The starting design is an antibody Fv modelled against a chromo domain-containing protein from Macrosiphum euphorbiae. It lies across the target's strands and adjoining loops, with the heavy chain making most of the contact.

Target sequence: MSVRENDNTTTPNSETKIMEEILGVTKFDENLTFLVKWANIEEPQIILAEQLNLLYPQKVIKYYEARLRFD

Starting design: VH: EVQLVESGAEVKKPGASVKVSCKASGYNFLDSVMTWVRQAPGQGLEWMGWIAADIGFTNYAQRLQGRVTMTTDTSTSTAYMELRSLRSDDTAVYYCARVRLNRNLGQNFYFDPWGQGTLVTVSS VL: DIQMTQSPSSLSASVGDRVTITCRASQSIGYILNWYQQKPGKAPKLLISAATSLQSGVPSRFSGSGSGTDFTLTISSLQPDDFATYYCQQGSLYNITFGQGTKLEIK

Predicted complex (target, then binder):
Amino acid sequence: MSVRENDNTTTPNSETKIMEEILGVTKFDENLTFLVKWANIEEPQIILAEQLNLLYPQKVIKYYEARLRFD
Amino acid sequence: EVQLVESGAEVKKPGASVKVSCKASGYNFLDSVMTWVRQAPGQGLEWMGWIAADIGFTNYAQRLQGRVTMTTDTSTSTAYMELRSLRSDDTAVYYCARVRLNRNLGQNFYFDPWGQGTLVTVSS
Amino acid sequence: DIQMTQSPSSLSASVGDRVTITCRASQSIGYILNWYQQKPGKAPKLLISAATSLQSGVPSRFSGSGSGTDFTLTISSLQPDDFATYYCQQGSLYNITFGQGTKLEIK
Repeated sequence: MSVRENDNTTTPNSETKIMEEILGVTKFDENLTFLVKWANIEEPQIILAEQLNLLYPQKVIKYYEARLRFD
Repeated sequence: EVQLVESGAEVKKPGASVKVSCKASGYNFLDSVMTWVRQAPGQGLEWMGWIAADIGFTNYAQRLQGRVTMTTDTSTSTAYMELRSLRSDDTAVYYCARVRLNRNLGQNFYFDPWGQGTLVTVSS
Repeated sequence: DIQMTQSPSSLSASVGDRVTITCRASQSIGYILNWYQQKPGKAPKLLISAATSLQSGVPSRFSGSGSGTDFTLTISSLQPDDFATYYCQQGSLYNITFGQGTKLEIK
């Protein structure tokens, strides 16, 4: 139950949180994690990238696209 | 071995600020999150906030918002917690702790290890 | 915010006793609960993570159980080194919170 119990092989709840913004990405104990602001939740939450990639792929893609650099 | 060593005890007057340091060793500081927890004499543990070392993002406990600032110096593997506008009820031992992430059974955030604690006394 | 309520607030026990401390969350937190031991003048020490996982170096007389809202720390046969204050901590949601503590004293 990371910020929710949405981490198992089943979908325990059909409700989907509305993401306002990905605030950042960082490594945390050898895991890639996102810092995410959810609608109607005051505090940002740390979410494993493997979960966010699965649940909100278009948001993750847009986040990375906005930060691509071409040298 | 992983170690967190905090700065020494401080005595402050009401209205002043205090900045406690926490020097980390034995792990990759940049890939880490540090939390601060305080404990008033004879009381329980109160979470103050955390900082992600690499990107500098912070999350502060609501009742401390506006008075606390957490920073890191990645070149020295040191975390800092500054508390401003001190009051007598800010007298406490201030701990830093490494936040750990365990993915088994979901995301579980726990604190291991802890620094030795820094006593901050606020007296008029 | 998720409130964590420990009971009892304090208890007295003798060496050899079986001791049970409970922690209740105001809403379900799955297994995302941690237990700490703190002795006077010392930093807290992690005993159990994720409700049931005993940390390396922690004696096997300590065990954790529960899920959802109700969690238990058990010491199967109390030893002199176990007299301390115990805290639960929820580790999954918007603000990190601790229980108010349970002081275990020698009878």

Every structure and binding effect described here is inferred by computation, not measured. Antibody residues are numbered sequentially along each chain and marked H: for heavy or L: for light, while target residues have no prefix.

H:V33 and the CDR-H3 residues H:V99, H:L101 and H:F109 gather around F28, and H:R98 and H:R100 form salt bridges with D29. In CDR-H2, H:W50 and H:F57 cover L35. H:Q107 hydrogen bonds to the backbone of I46 and L48, H:R103 pairs with E50, and L:Y94 rests against E43 and Q45.

The first step is H:I55V, which leaves predicted affinity about the same. Isoleucine leans on T26, whereas the shorter valine only grazes V25 and T26. That contact seems to contribute little, and the starting design stays.

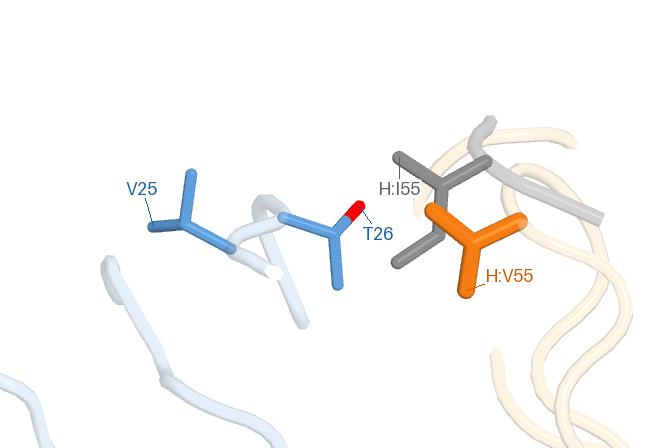
H:I55V beside V25 and T26, with the old side chain in gray, the new one in orange and target residues in blue. Here and below, any dashes link polar atoms that lie close in one sampled model; the discussion ignores those that don't recur across predictions.

Next, H:L101G and H:R103T are made together, and the pair is predicted to bind worse. Leucine had touched F28 and N31, while arginine hydrogen bonded to N31, lay against L48 and paired with E50. The variant cannot be placed reliably, but the swaps remove both a hydrophobic side chain and a complementary charge, and either loss could matter.

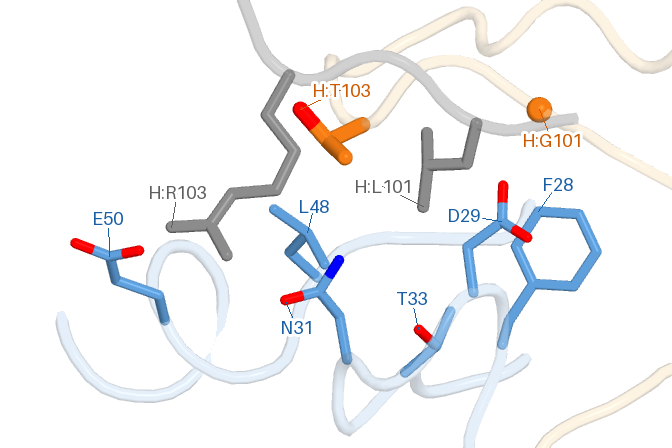
H:L101G and H:R103T near F28, N31, L48 and E50.

With H:D31H, in CDR-H1, the predicted effect is positive. Histidine keeps the aspartate's contact with K27 and its backbone hydrogen bond to D29. It also reaches E30 and hydrogen bonds to it, as H:N28 now does too. Replacing an acid with a hydrogen bond donor plausibly suits this acidic loop, and the variant becomes the best design so far.

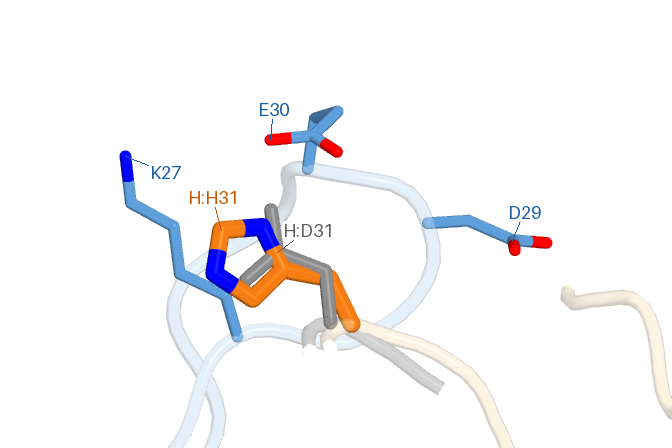
H:D31H with K27, D29 and E30.

H:L101G alone underperforms in silico and is dropped. In the best design so far, this leucine lies against F28 and L48. The variant's placement is uncertain, but glycine has no side chain to cover them and may also loosen CDR-H3.

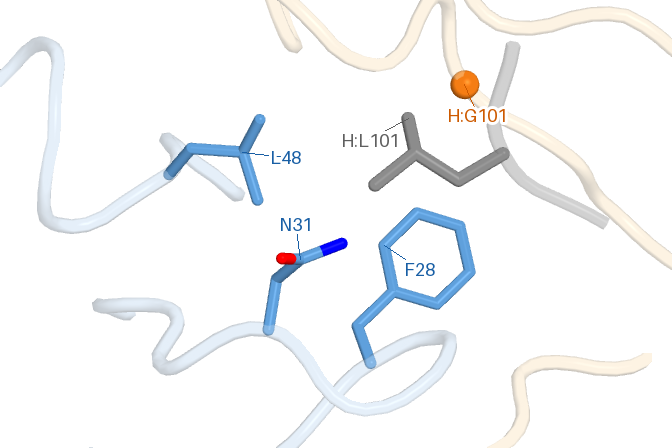
H:L101G near F28, N31 and L48.

The following step, H:I55L, makes no real difference to predicted binding. Leucine keeps the T26 contact and adds one with L35, to no evident benefit. The position appears to accept several aliphatic shapes, and isoleucine stays.

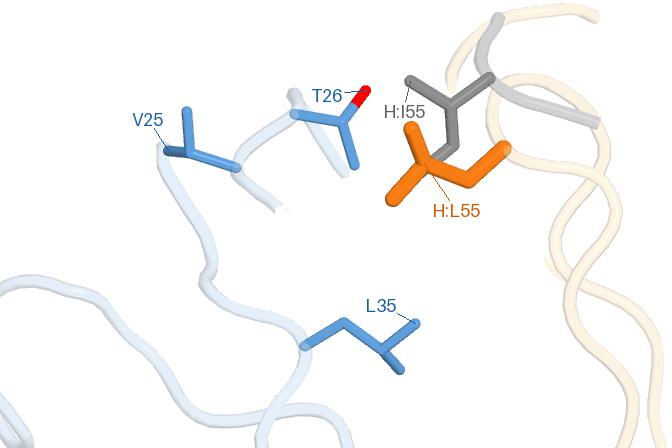
H:I55L beside V25, T26 and L35.

Combining H:N59R with H:R103E lowers predicted affinity. H:N59 had rested against E43, and H:R103 had touched N31 and L48 while pairing with E50. No dependable structure emerges. A glutamate facing E50 would turn attraction into repulsion, a likely cost, though this step cannot separate the two swaps.

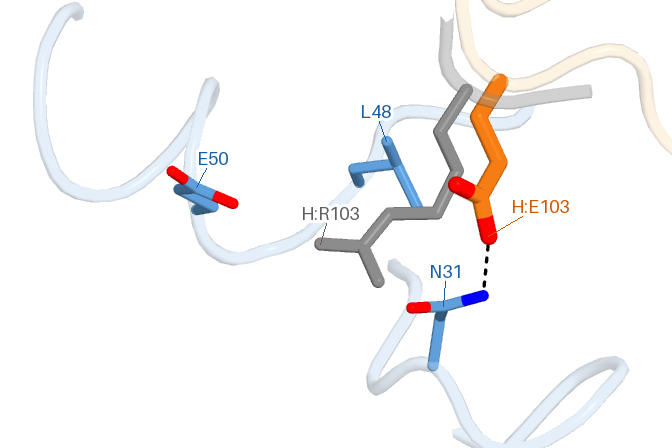
H:R103E near N31, L48 and E50.

The pair H:H31R and H:Q107W is predicted to bind far more weakly. It gives up the histidine that touches K27 and E30, along with the glutamine that lies on I47 and L48 and hydrogen bonds to the target's backbone. The new contacts are unresolved. Tryptophan is bulky and cannot both donate and accept hydrogen bonds as an amide does, but the arginine may share the blame.

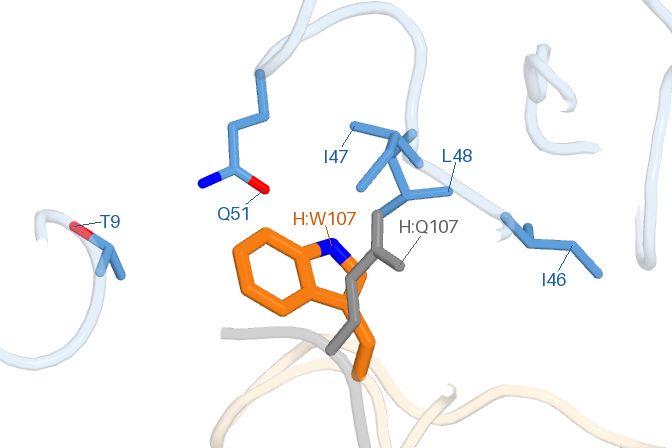
H:Q107W near I46, I47, L48 and Q51.

For H:N28D, the predicted effect is negative. Asparagine had hydrogen bonded to E30. The variant has no trustworthy pose, but aspartate would replace that donor with a negative charge beside the glutamate, so H:N28 stays.

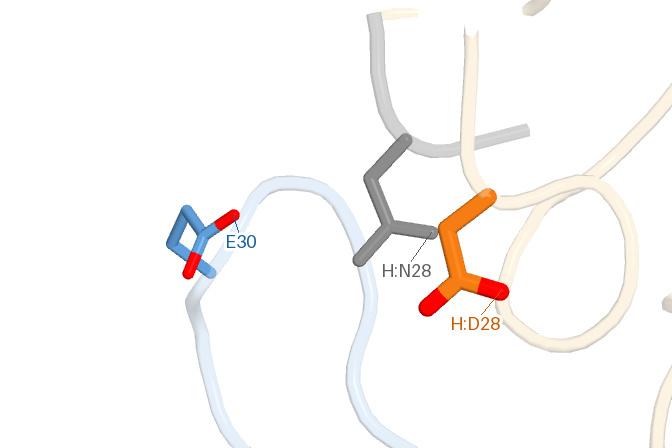
H:N28D beside E30.

H:S32K is predicted to bind much worse. The serine only brushes K27, and the lysine variant yields no reliable complex to inspect. Despite the nearby D29, another positive charge may be unwelcome close to K27 and the antibody's own H:R98 and H:R100.

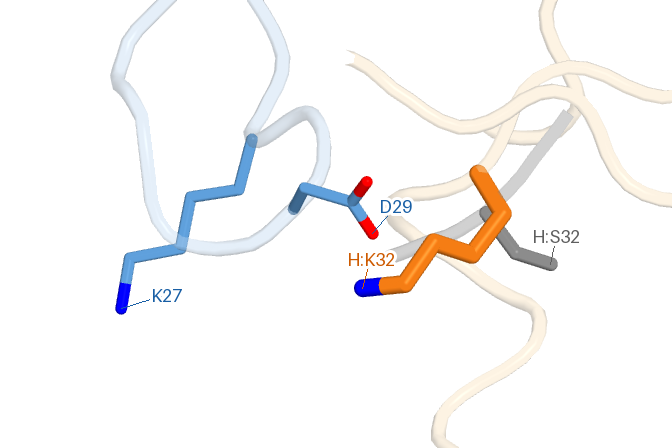
H:S32K near K27 and D29.

At the same position, H:S32Y leaves predicted affinity roughly level. Tyrosine reaches F28 and D29 and hydrogen bonds to D29, so size alone probably does not explain the lysine result. The pose shifts, however. H:D54, H:F57 and H:R100 gain contacts with T26, P44 and D29 respectively, while H:N28 and H:H31 lose their hold on E30. Gains and losses seem to cancel, and serine is kept.

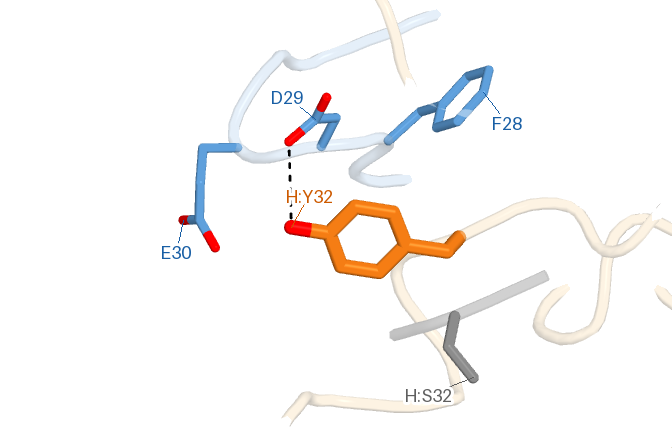
H:S32Y with F28, D29 and E30.

Together, H:F57T and H:Q107W underperform in silico by a wide margin. Threonine is too small to cover L23 and L35 as phenylalanine did, and the glutamine's hydrogen bonds to the I46 and L48 backbone are given up again. The binding mode is left uncertain. Both variants containing H:Q107W fare very poorly, which casts suspicion on it without isolating it.

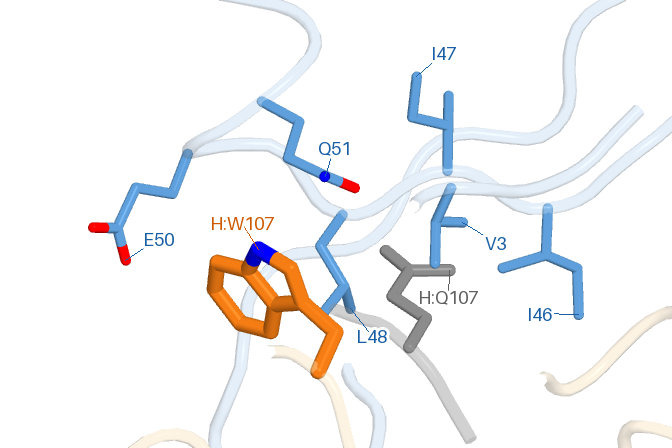
H:Q107W near I46, I47, L48 and E50.

In the light chain, L:Y94M is predicted to bind more tightly. Tyrosine had been resting on Q45, whereas methionine touches I46 and makes a backbone hydrogen bond to Q45. L:L93 loses its I46 contact, but H:F57 gains P44 and H:L101 gains a backbone hydrogen bond to D29. The slimmer, flexible side chain may let the Fv settle closer along the strand. This is now the best design so far.

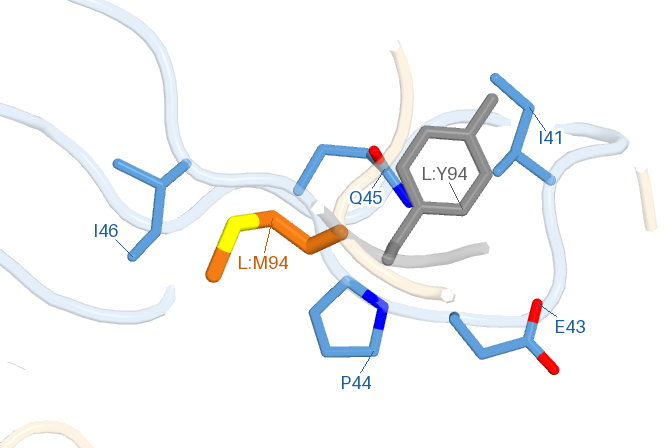
L:Y94M beside E43, P44, Q45 and I46.

When H:I55L is paired with L:N95D, predicted affinity is lower, and neither is kept. Leucine again touches T26 and L35, and H:D54 meets T26. The aspartate loses asparagine's contact with E43, and L:M94 trades its hydrogen bond and I46 contact for simple packing against Q45. Since H:I55L was neutral earlier, repulsion between the new acid and E43 is the likelier cause.

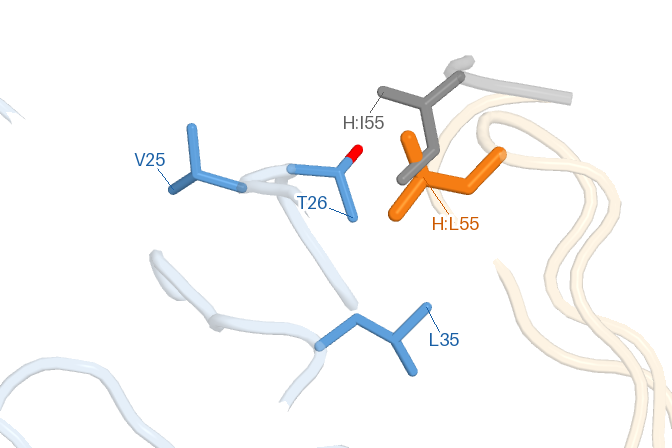
H:I55L with V25, T26 and L35.

The step combining H:R103K and L:I32L outperforms in silico, and both swaps are carried forward. Lysine keeps the L48 contact and the E50 salt bridge but lets go of N31, suggesting that the charge matters more than that hydrogen bond. Neither L:I32 nor L:L32 steadily touches the target. The contacts do not explain the gain, and neither swap can claim it alone.

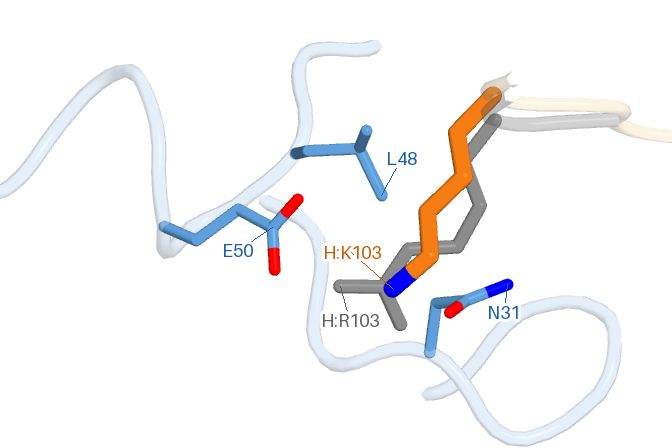
H:R103K with N31, L48 and E50.

Adding H:L105R and L:N95P gives a design that is predicted to bind better, making it the best design so far. Neither H:L105 nor H:R105 has a lasting target contact. Proline stays against E43 but lacks the hydrogen bonds that asparagine was by now making to E43 and Q45. L:M94 shifts its packing from I46 to Q45, and H:L101 regains N31. Proline may stiffen CDR-L3, and arginine may attract this acidic surface from a distance, but neither is tested separately.

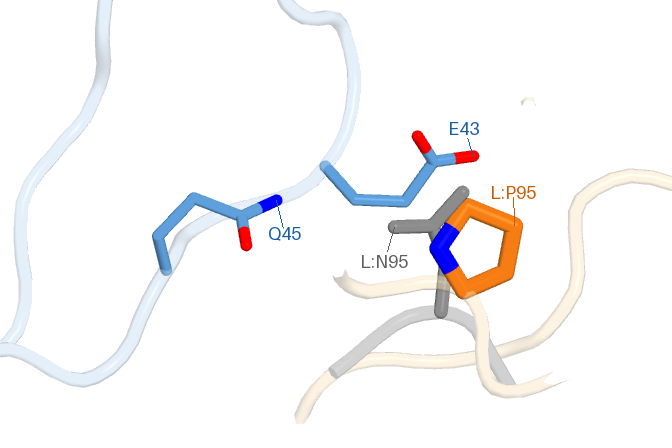
L:N95P beside E43 and Q45.

With H:V33G and H:R100A, the predicted effect is negative. Glycine hardly reaches F28, which valine had covered, and alanine loses the salt bridge to D29. H:R98 loses its own bridge to D29 as well, and H:N59 leaves P44. New contacts from H:W50 to F28 and from H:D54 to T26 apparently do not compensate, so both swaps are discarded.

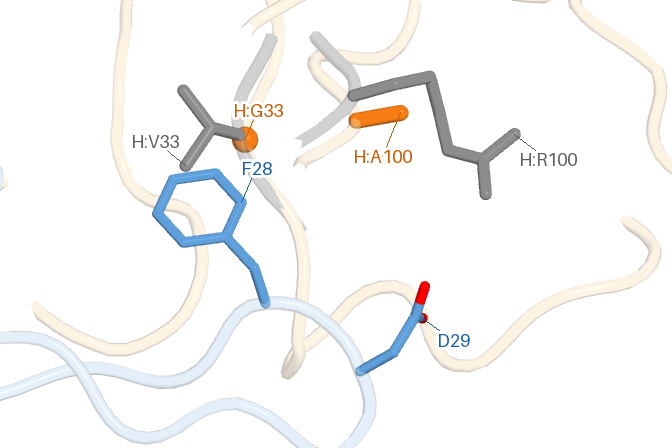
H:V33G and H:R100A near F28 and D29.

The best design overall carries H:D31H, H:R103K, H:L105R, L:I32L, L:Y94M and L:N95P. It is predicted to bind far better than the start, with a confidently modelled interface.

Final design: VH: EVQLVESGAEVKKPGASVKVSCKASGYNFLHSVMTWVRQAPGQGLEWMGWIAADIGFTNYAQRLQGRVTMTTDTSTSTAYMELRSLRSDDTAVYYCARVRLNKNRGQNFYFDPWGQGTLVTVSS VL: DIQMTQSPSSLSASVGDRVTITCRASQSIGYLLNWYQQKPGKAPKLLISAATSLQSGVPSRFSGSGSGTDFTLTISSLQPDDFATYYCQQGSLMPITFGQGTKLEIK

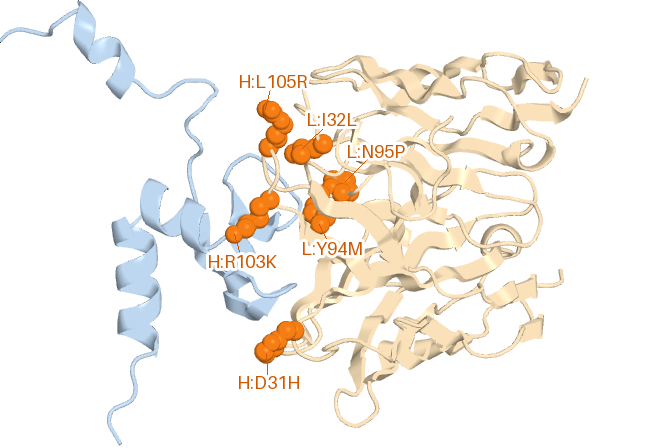
The whole final complex, with the target in pale blue, the antibody in pale orange and side chains that differ from the start as orange spheres.

Against this target, the predictions favor hydrophobic cover over F28, L35, I46 and L48. H:L101 has the most direct support, and H:V33, H:V99, H:F109, H:W50 and H:F57 complete that surface. They also favor positive partners for the exposed acids, with H:R98 and H:R100 at D29 and H:K103 at E50. Along the strand from Q45 to L48, they favor backbone hydrogen bonds, made by the amide of H:Q107 and by L:M94, with L:P95 alongside at E43. Near the D29 and E30 loop, H:H31 and H:N28 fare better than aspartates, although their E30 contacts do not persist in the final model. H:I55 can give way to valine or leucine with little predicted change.

The predictions argue against new acids facing E30 and probably E43 or E50, against lysine in place of H:S32, and against trimming the side chains around F28 and D29. Tryptophan in place of H:Q107 also looks risky, although it appears only alongside other swaps.